# Minibinder substitutions against a Blautia maturase

The binder covers a mostly helical surface of a maturase from Blautia, where arginines and lysines surround a patch of threonine, valine and tyrosine. The target sequence may represent just one domain of the protein.

Target: MKVPKKSLDKVKKKVRKLTSRKWSVSNSYKAKKIAEVVRGWINYFKIGSILTVSRKLDTVIRYRFRMCIWKHWKNPKTRYKNLVKMGISKKNARCAAGFHGYARVCRTKTVCYAMSNARLKKFGLLSAEEYLCKARCQVN

Starting minibinder, 67 residues: GRSISRRELRRILEREIERSSRREGYAYFGSYGWSDEEIESMFEDFKEDLEDDIYDEAERRADRILN

Co-folded model of the target and the binder:
């Protein structure tokens, strides 16, 4: 069973709304609401051929969530401190912290390494791919 | 003096930054197996974020050039 394009576009739009940097809720609450949407979508389509789509959805979710974290840090000093704390060299942390632009900086290797998939998971961000694999193991 | 206004300079810089940003985006999402059509859809999804980034960077570059 293939996922209709309309359904994929709809869940991507919901994720975009839930990761709006203009939405004045905690990033923890955003992660909770994202999980609710993603679990529902995966549970509905889990029998279908959605592994590749789930991986792509994770790319969108993580990218947008990184932008929310970047906004939460607000200023270059806090961004620098947090990047160094996450294992980024002082040189690379200084370069990224001085970077202007949420979308562009969150595509860099520096931010992707600092805000790794594992760290996002520890923060509570659900992985669509991981949830799919778990949900399929419960379907015999 | 100057043969180009601040507004004209900013618009030129915006176009250059937009081209660079699009190239970077294709490299990033392409590494995850996204097609060109899918990547264009993602640019539309991030349109507000990209426009703000491009405007702000162009403003900063224009300031450095004119000051």
């Amino acid at each position: 069973m293939k996922v209709p394009k309309k359904s994929l576009d709809k869940v991507k739009k919901k994720v975009r709304k839930l990761t709006s940097r203009k939405w004045s809720v905690s990033n923890s609450y955003k992660a909770k609401k994202i999980a609710e949407v993603v679990r529902g979508w995966i549970n509905y389509f889990k029998i279908g051929s959605i592994l590749t789509v789930s991986r792509k959805l994770d790319t969108v979710i993580r990218y947008r969530f990184r932008m929310c974290i970047w906004k939460h840090w607000k200023n270059p000093k806090t961004r620098y401190k947090n990047l160094v704390k996450m294992g980024i060299s002082k040189k690379n942390a200084r370069c990224a912290a001085g970077f202007h632009g949420y979308a562009r900086v969150c595509r860099t290797k520096t931010v992707c390494y600092a805000m790794s998939n594992a760290r996002l998971k520890k923060f509570g961000l659900l992985s669509a791919e991981e949830y799919l694999c778990k949900a399929r193991c419960q379907v015999n | 003096g100057r043969s180009i206004s601040r507004r004209e300079l900013r618009r030129i810089l915006e176009r250059e930054i937009e081209r660079s940003s699009r190239r970077e985006g294709y490299a990033y999402f392409g590494s995850y197996g996204w097609s060109d059509e899918e990547i264009e859809s993602m640019f539309e999804d991030f349109k507000e974020d990209l426009e703000d980034d491009i405007y702000d960077e162009a403003e900063r570059r224009a300031d450095r050039i004119l000051n």

At the start, binder Phe29 in helix 1 and Trp34 in the connecting loop cover the patch formed by target Thr59, Val60 and Tyr63. Acidic side chains from helices 1 and 2 pair with the surrounding positive charges. All structures and outcomes here are computed, and none has been checked by experiment. Each mutant is compared with its parent, the best design so far.

## The helix surfaces and their polar contacts

The first mutant changes binder Ala27 to Glu, Leu50 to Asn and Tyr55 to Arg. Leu50 grazes target Ala103 and Arg107, while the other two have no lasting contact.

It ranks higher and becomes the parent. Asn50 brushes target Arg21 and Ala103, and Glu27 and Arg55 find no steady partner, so the contacts do not explain the gain.

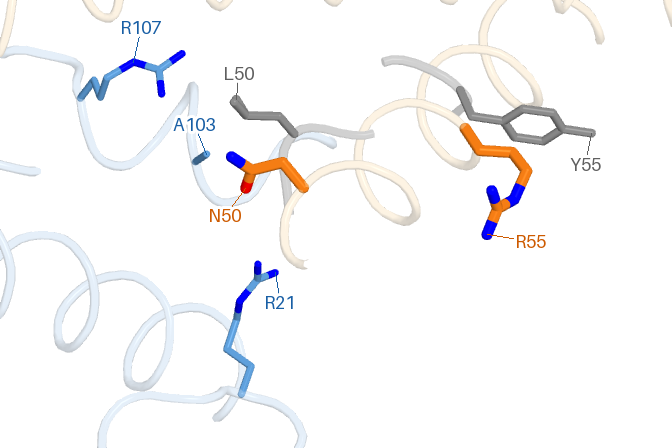
Binder Leu50 to Asn and Tyr55 to Arg, with old side chains in gray, new ones in orange, and target Arg21, Ala103 and Arg107 in blue. Here and below, any dashes link polar atoms that lie close in one sampled model; the text follows the consensus of the predictions, so the two can differ.

Next, binder Gly25 goes to Ala, Met42 to Gln and Arg64 to Phe. Only Gly25 reaches the target, faintly, at Arg107.

This mutant ranks lower. Ala25 keeps that faint contact and Gln42 skims target Val60. Elsewhere, binder Asp45 gains a salt bridge to target Arg16, while binder Ser21 loses its packing against target Arg104. These mixed shifts single out no cause.

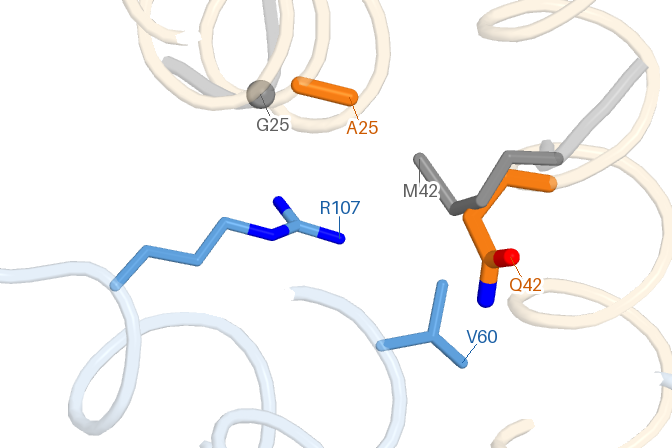
Binder Met42 to Gln and Gly25 to Ala, with target Val60 and Arg107.

In binder helix 2, Phe46 changes to His, Asp52 to Gly and Asp53 to Asn. Phe46 lies against target Arg16, Val60 and Arg64. Asp52 pairs with target Lys22, and Asp53 pairs with target Arg21 while touching Tyr102.

The result ranks far lower, with no reliable placement on the target. Removing two negative charges from a basic interface is a plausible cause, and glycine may also loosen the helix.

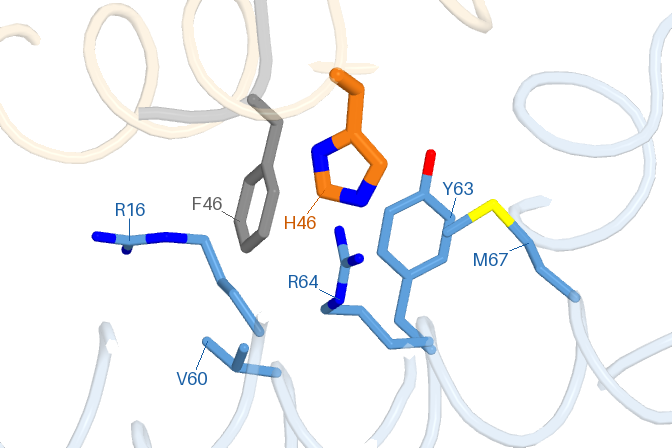
Binder Phe46 to His, with target Arg16, Val60, Tyr63, Arg64 and Met67.

## Around target Tyr63, Arg104 and Arg107

Binder Gly25, which sits in helix 1 just within reach of target Arg107, changes to Phe.

This single substitution ranks far higher and is carried forward. The ring only grazes target Tyr63 and Arg107, but nearby contacts shift. Binder Phe29 gains packing on target Val60, and binder Trp34 meets target Lys12 and hydrogen-bonds to Thr59. Binder Ser21 lets go of target Arg104 and Arg107. The benefit may therefore be indirect, with the bulky ring seating its aromatic neighbors better.

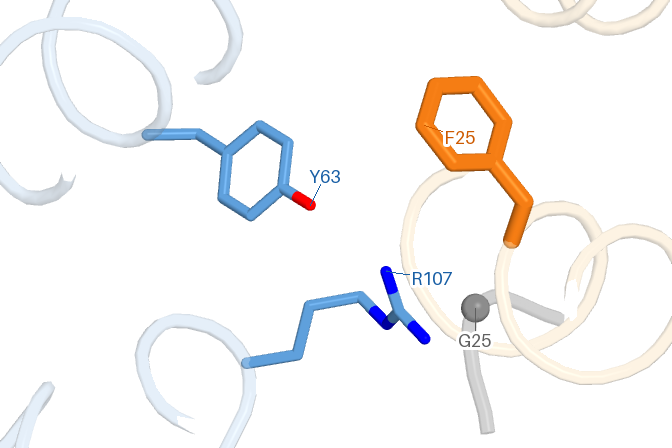
Binder Gly25 to Phe, with target Tyr63 and Arg107.

The next mutant takes binder Ser21 to Tyr, Phe46 to Tyr and Glu51 to Ser. In this parent Phe46 rests on target Ala103, and the other two lack steady contacts.

Its rank is essentially unchanged, so the parent stays. Tyr21 leans on target Arg104, while Tyr46 touches target Tyr63 and Ala103 and hydrogen-bonds to Arg107. Either these contacts add little, or losing Glu51 offsets them.

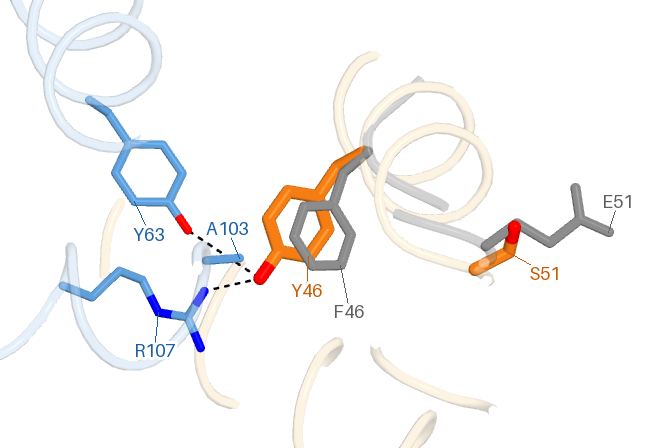
Binder Phe46 to Tyr and Glu51 to Ser, with target Tyr63, Ala103 and Arg107.

Binder Ser21 to Tyr and Phe46 to Tyr now come with Arg23 to Ala. Of the old residues, again only Phe46 holds a contact, with target Ala103.

This combination ranks higher, and all three substitutions enter the parent. Tyr21 lies on target Arg104, and Tyr46 on target Tyr63 and Ala103. Binder Ser20 gains a hydrogen bond to target Arg104, and binder Glu24 settles against target Arg104 and Arg107. The tyrosines are shared with the previous mutant, so the difference points to removing Arg23 or keeping Glu51. Both leave the binder more negative, which may suit this basic surface.

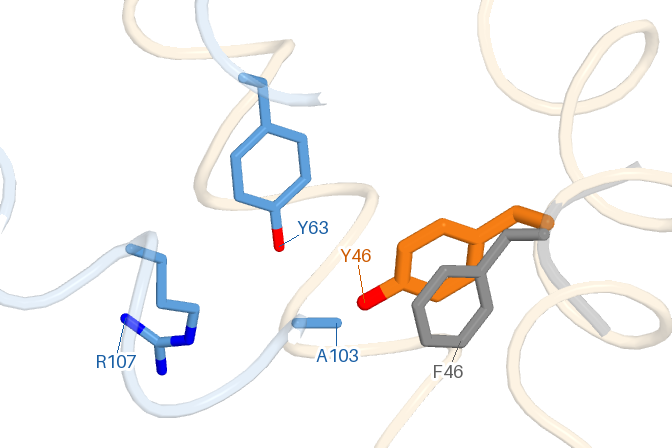
Binder Phe46 to Tyr, with target Tyr63, Ala103 and Arg107.

Binder Glu24 changes to Asp, Tyr28 to Phe and Tyr46 to His. Glu24 forms a salt bridge with target Arg104 and touches Arg107. Tyr28 lies on target Tyr63 and Arg107, and Tyr46 on target Tyr63 and Ala103.

The mutant ranks about level with the parent and is not kept. Asp24 pairs with both arginines, Phe28 adds target Cys112 to the old contacts, and His46 retains target Tyr63. Preserving the acid and the rings probably preserves most of their function.

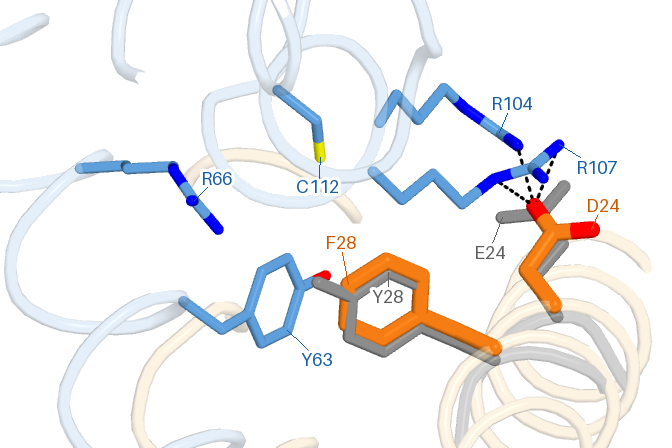
Binder Tyr28 to Phe and Glu24 to Asp, with target Tyr63, Arg66, Arg104, Arg107 and Cys112.

Another mutant combines binder Glu27 to Arg, Phe29 to Leu and Asp52 to Leu. Glu27 by now pairs with target Arg107, Phe29 covers target Thr59, Val60 and Tyr63, and Asp52 scarcely reaches target Lys22.

It ranks far lower, and its position on the target is uncertain. Arg27 would put like charges together, and leucine may cover the patch less fully than a ring. Their effects cannot be separated here.

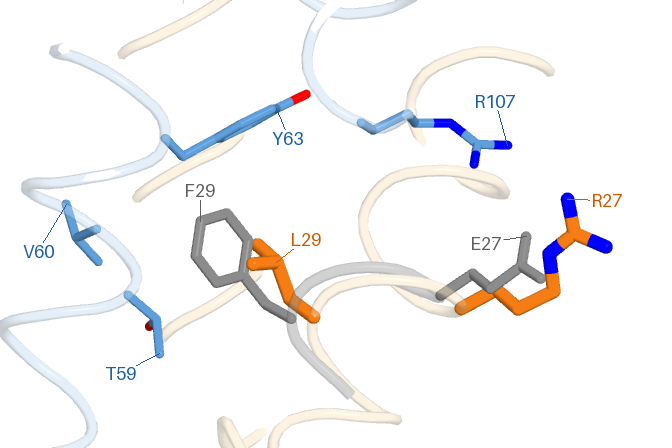
Binder Phe29 to Leu and Glu27 to Arg, overlaid on the parent's pose, with target Thr59, Val60, Tyr63 and Arg107.

Along binder helix 1, Ser20 goes to Gln, Glu24 to Trp and Tyr28 to Phe. Ser20 hydrogen-bonds to target Arg104, Glu24 engages target Arg104 and Arg107, and Tyr28 meets target Tyr63 and Arg107.

A much lower rank follows, without a dependable model of the complex. Since Phe28 is tolerated in an earlier mutant, suspicion falls on the bulky tryptophan replacing an acid beside the arginines, and possibly on Gln20.

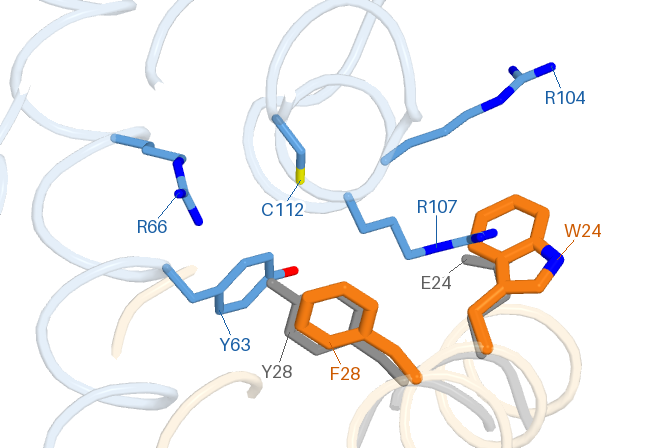
Binder Glu24 to Trp and Tyr28 to Phe, with target Tyr63, Arg66, Arg104, Arg107 and Cys112.

## The binder's loop and the target's His100 loop

Binder Phe29 changes to Met, Glu38 to Asp and Asp53 to Ala. Phe29 sits on the central patch and Glu38 pairs with target Lys56. Asp53 rests on target Gly101 and hydrogen-bonds to the backbone of Tyr102.

The mutant ranks far lower and has no well-defined bound arrangement. Each substitution could contribute: methionine lacks the flat ring, aspartate has less reach, and alanine has no side-chain group to accept a hydrogen bond.

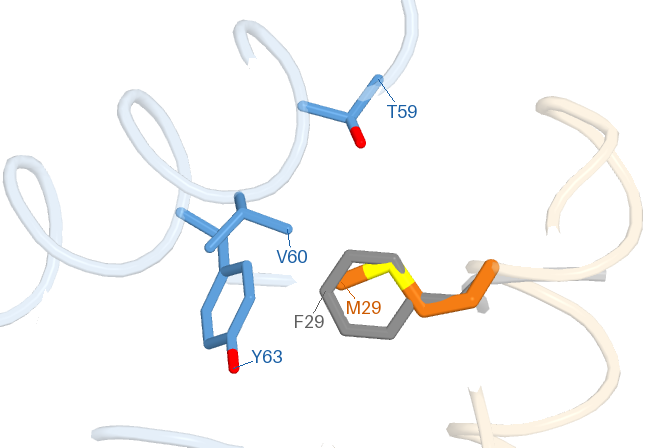
Binder Phe29 to Met, with target Thr59, Val60 and Tyr63.

In the binder's loop, Gly33 changes to Trp. The glycine makes only glancing contact with target Lys56.

On its own, this substitution ranks far lower and leaves the placement unresolved. Glycine allows backbone angles that other residues strain to adopt, so tryptophan may distort the turn beside binder Trp34. It may also simply be too large.

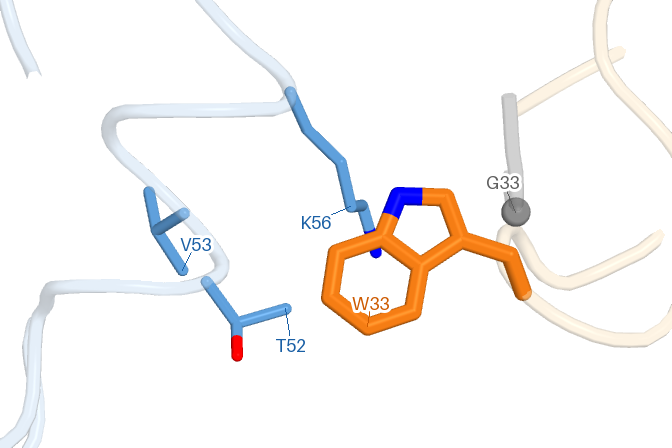
Binder Gly33 to Trp, overlaid on the parent's pose, with target Thr52, Val53 and Lys56.

Next come binder Tyr32 to Asp, Tyr46 to Leu and Asp53 to Phe. Tyr32 touches target Thr59, Tyr46 meets target Tyr63 and Ala103, and Asp53 sits at target Gly101 and Tyr102.

Together they rank much lower, with no trustworthy contacts to inspect. Phenylalanine cannot reproduce the hydrogen bond to the target backbone, and removing both tyrosines probably costs packing as well.

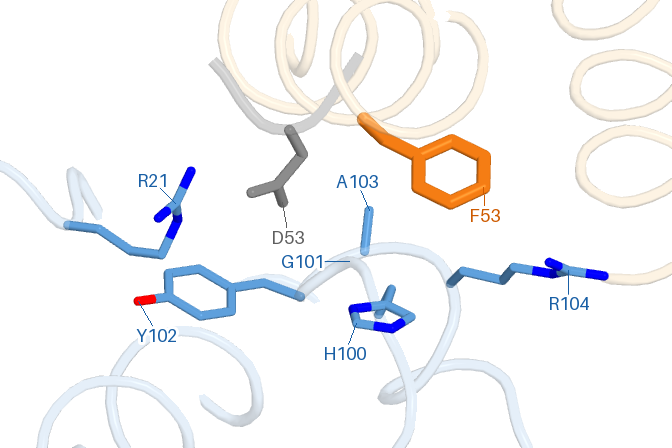
Binder Asp53 to Phe, with target Arg21 and His100 through Arg104.

Binder Glu24 goes to Asp, Phe29 to Ser and Asn50 to Trp. Glu24 lies against target Arg104 and Arg107, Phe29 covers the central patch, and Asn50 hydrogen-bonds to target Arg21.

The design ranks far below the parent and cannot be placed with confidence. Asp24 has already appeared in a level mutant, so the likelier causes are the small polar serine over the patch and the bulk of Trp50.

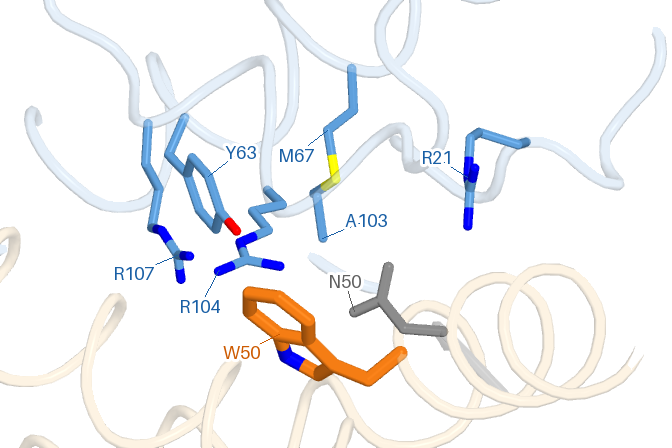
Binder Asn50 to Trp, with target Arg21, Tyr63, Met67, Ala103, Arg104 and Arg107.

Late in binder helix 2, Arg60 changes to Leu. The arginine lies against target His100.

The ranking hardly moves, and the parent is retained. Leu60 touches the same histidine, although binder Glu24 loses its packing on target Arg104. The contact at position 60 apparently does not need a positive charge.

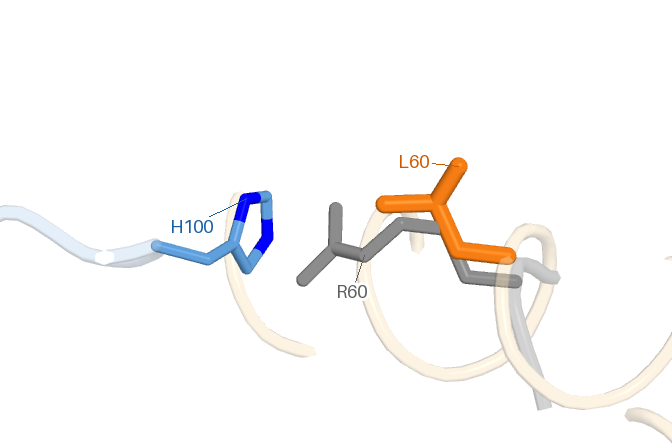
Binder Arg60 to Leu, with target His100.

## Toward target Lys12, Arg16 and Arg21

This mutant changes binder Tyr28 to Trp, Trp34 to Glu and Asn50 to Arg. Tyr28 touches target Tyr63 and Arg107, and Asn50 hydrogen-bonds to target Arg21. Trp34 nestles among target Lys12, Lys56 and Val60, with a hydrogen bond to Thr59.

It ranks far lower, and no convincing complex emerges. Even near lysines, glutamate is unlikely to replace the broad packing of an indole ring. Arg50 may also repel target Arg21, and Trp28 may crowd its site.

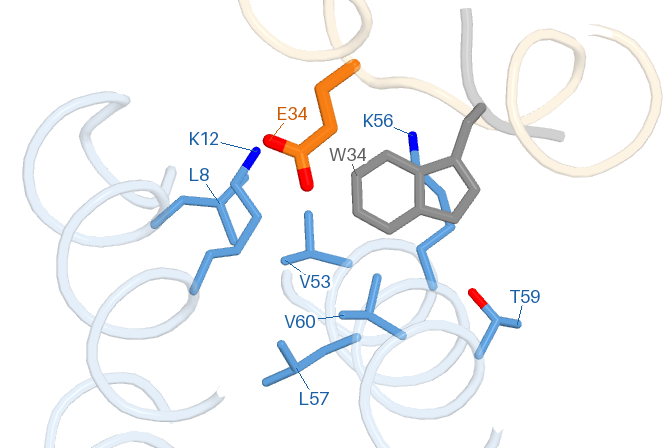
Binder Trp34 to Glu, overlaid on the parent's pose, with target residues including Lys12, Lys56, Thr59 and Val60.

Binder Tyr21 returns to Ser, alongside Met42 to Glu and Asn50 to Phe. The old residues contact target Arg104, Lys12 and Arg21, respectively.

The combination ranks much lower. Yet Glu42 forms a salt bridge with target Lys12, and Phe50 fits against target Arg21, Met67, Tyr102 and Ala103. Meanwhile Ser21 only skims target Arg104 and Arg107, binder Ser20 loses its hydrogen bond there, and binder Glu24 loses its packing. These losses, with that of the Asn50 hydrogen bond, may outweigh the new contacts.

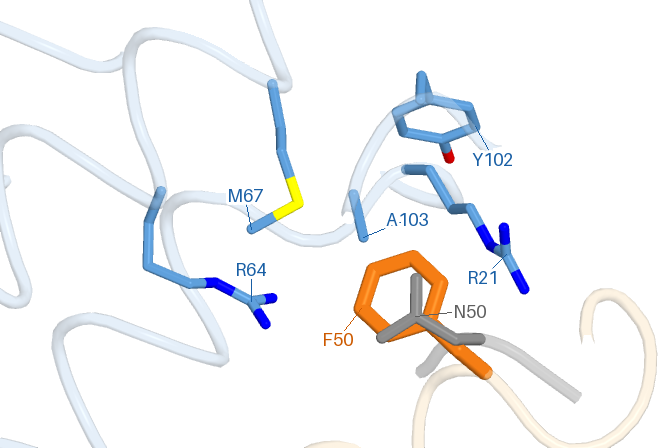
Binder Asn50 to Phe, with target Arg21, Arg64, Met67, Tyr102 and Ala103.

Binder Glu24 changes to Ala, Phe29 to Ser and Asp45 to Asn. The two acids pair with target Arg104 and Arg16, respectively, and Phe29 lies over target Thr59, Val60 and Tyr63.

This mutant ranks far lower, with its binding geometry in doubt. It removes both charge pairing and central aromatic packing, and either loss could account for the drop.

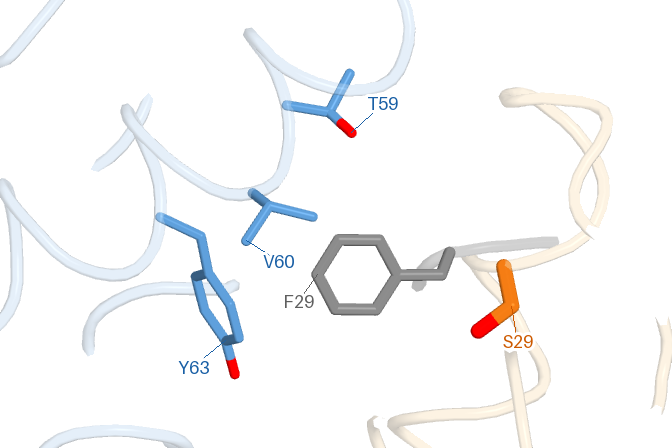
Binder Phe29 to Ser, overlaid on the parent's pose, with target Thr59, Val60 and Tyr63.

## The whole interface

The best design is the sixth mutant, which carries Ser21 to Tyr, Arg23 to Ala, Gly25 to Phe, Ala27 to Glu, Phe46 to Tyr, Leu50 to Asn and Tyr55 to Arg. It ranks far higher than the start, and its interface is predicted with confidence.

Final sequence: GRSISRRELRRILEREIERSYRAEFYEYFGSYGWSDEEIESMFEDYKEDNEDDIRDEAERRADRILN

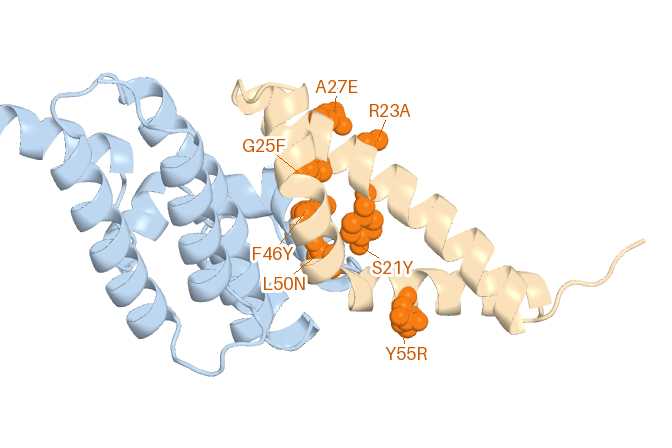
The final complex, with the target in pale blue, the binder in pale orange and side chains that differ from the start as orange spheres.

The predictions favor an aromatic center on and around target Thr59, Val60 and Tyr63, supplied by binder Tyr28, Phe29, Tyr32, Trp34 and Tyr46. Phenylalanine at binder position 25 is the one isolated gain, and it seems to support this cluster.

Around that center, they favor acids facing the target's positive charges. Binder Glu24 and Glu57 pair with target Arg104, binder Glu27 with target Arg107, and binder Glu38 with target Lys56. Binder Asp45, Glu48 and Asp49 gather at target Arg16, with Asp49 also reaching target Arg64. Small hydrogen-bonding side chains appear to suit binder positions 50 and 53, opposite target Arg21 and the Tyr102 backbone.

The binder tolerates Leu60, and also Asp24, Phe28 and His46 as a set. The clearest substitution to avoid is Gly33 to Trp. The predictions also disfavor mutants that replace binder Phe29, Trp34 or Asp53, remove the charge at 24, or put a bulky residue at 50, although that evidence comes entirely from combined substitutions.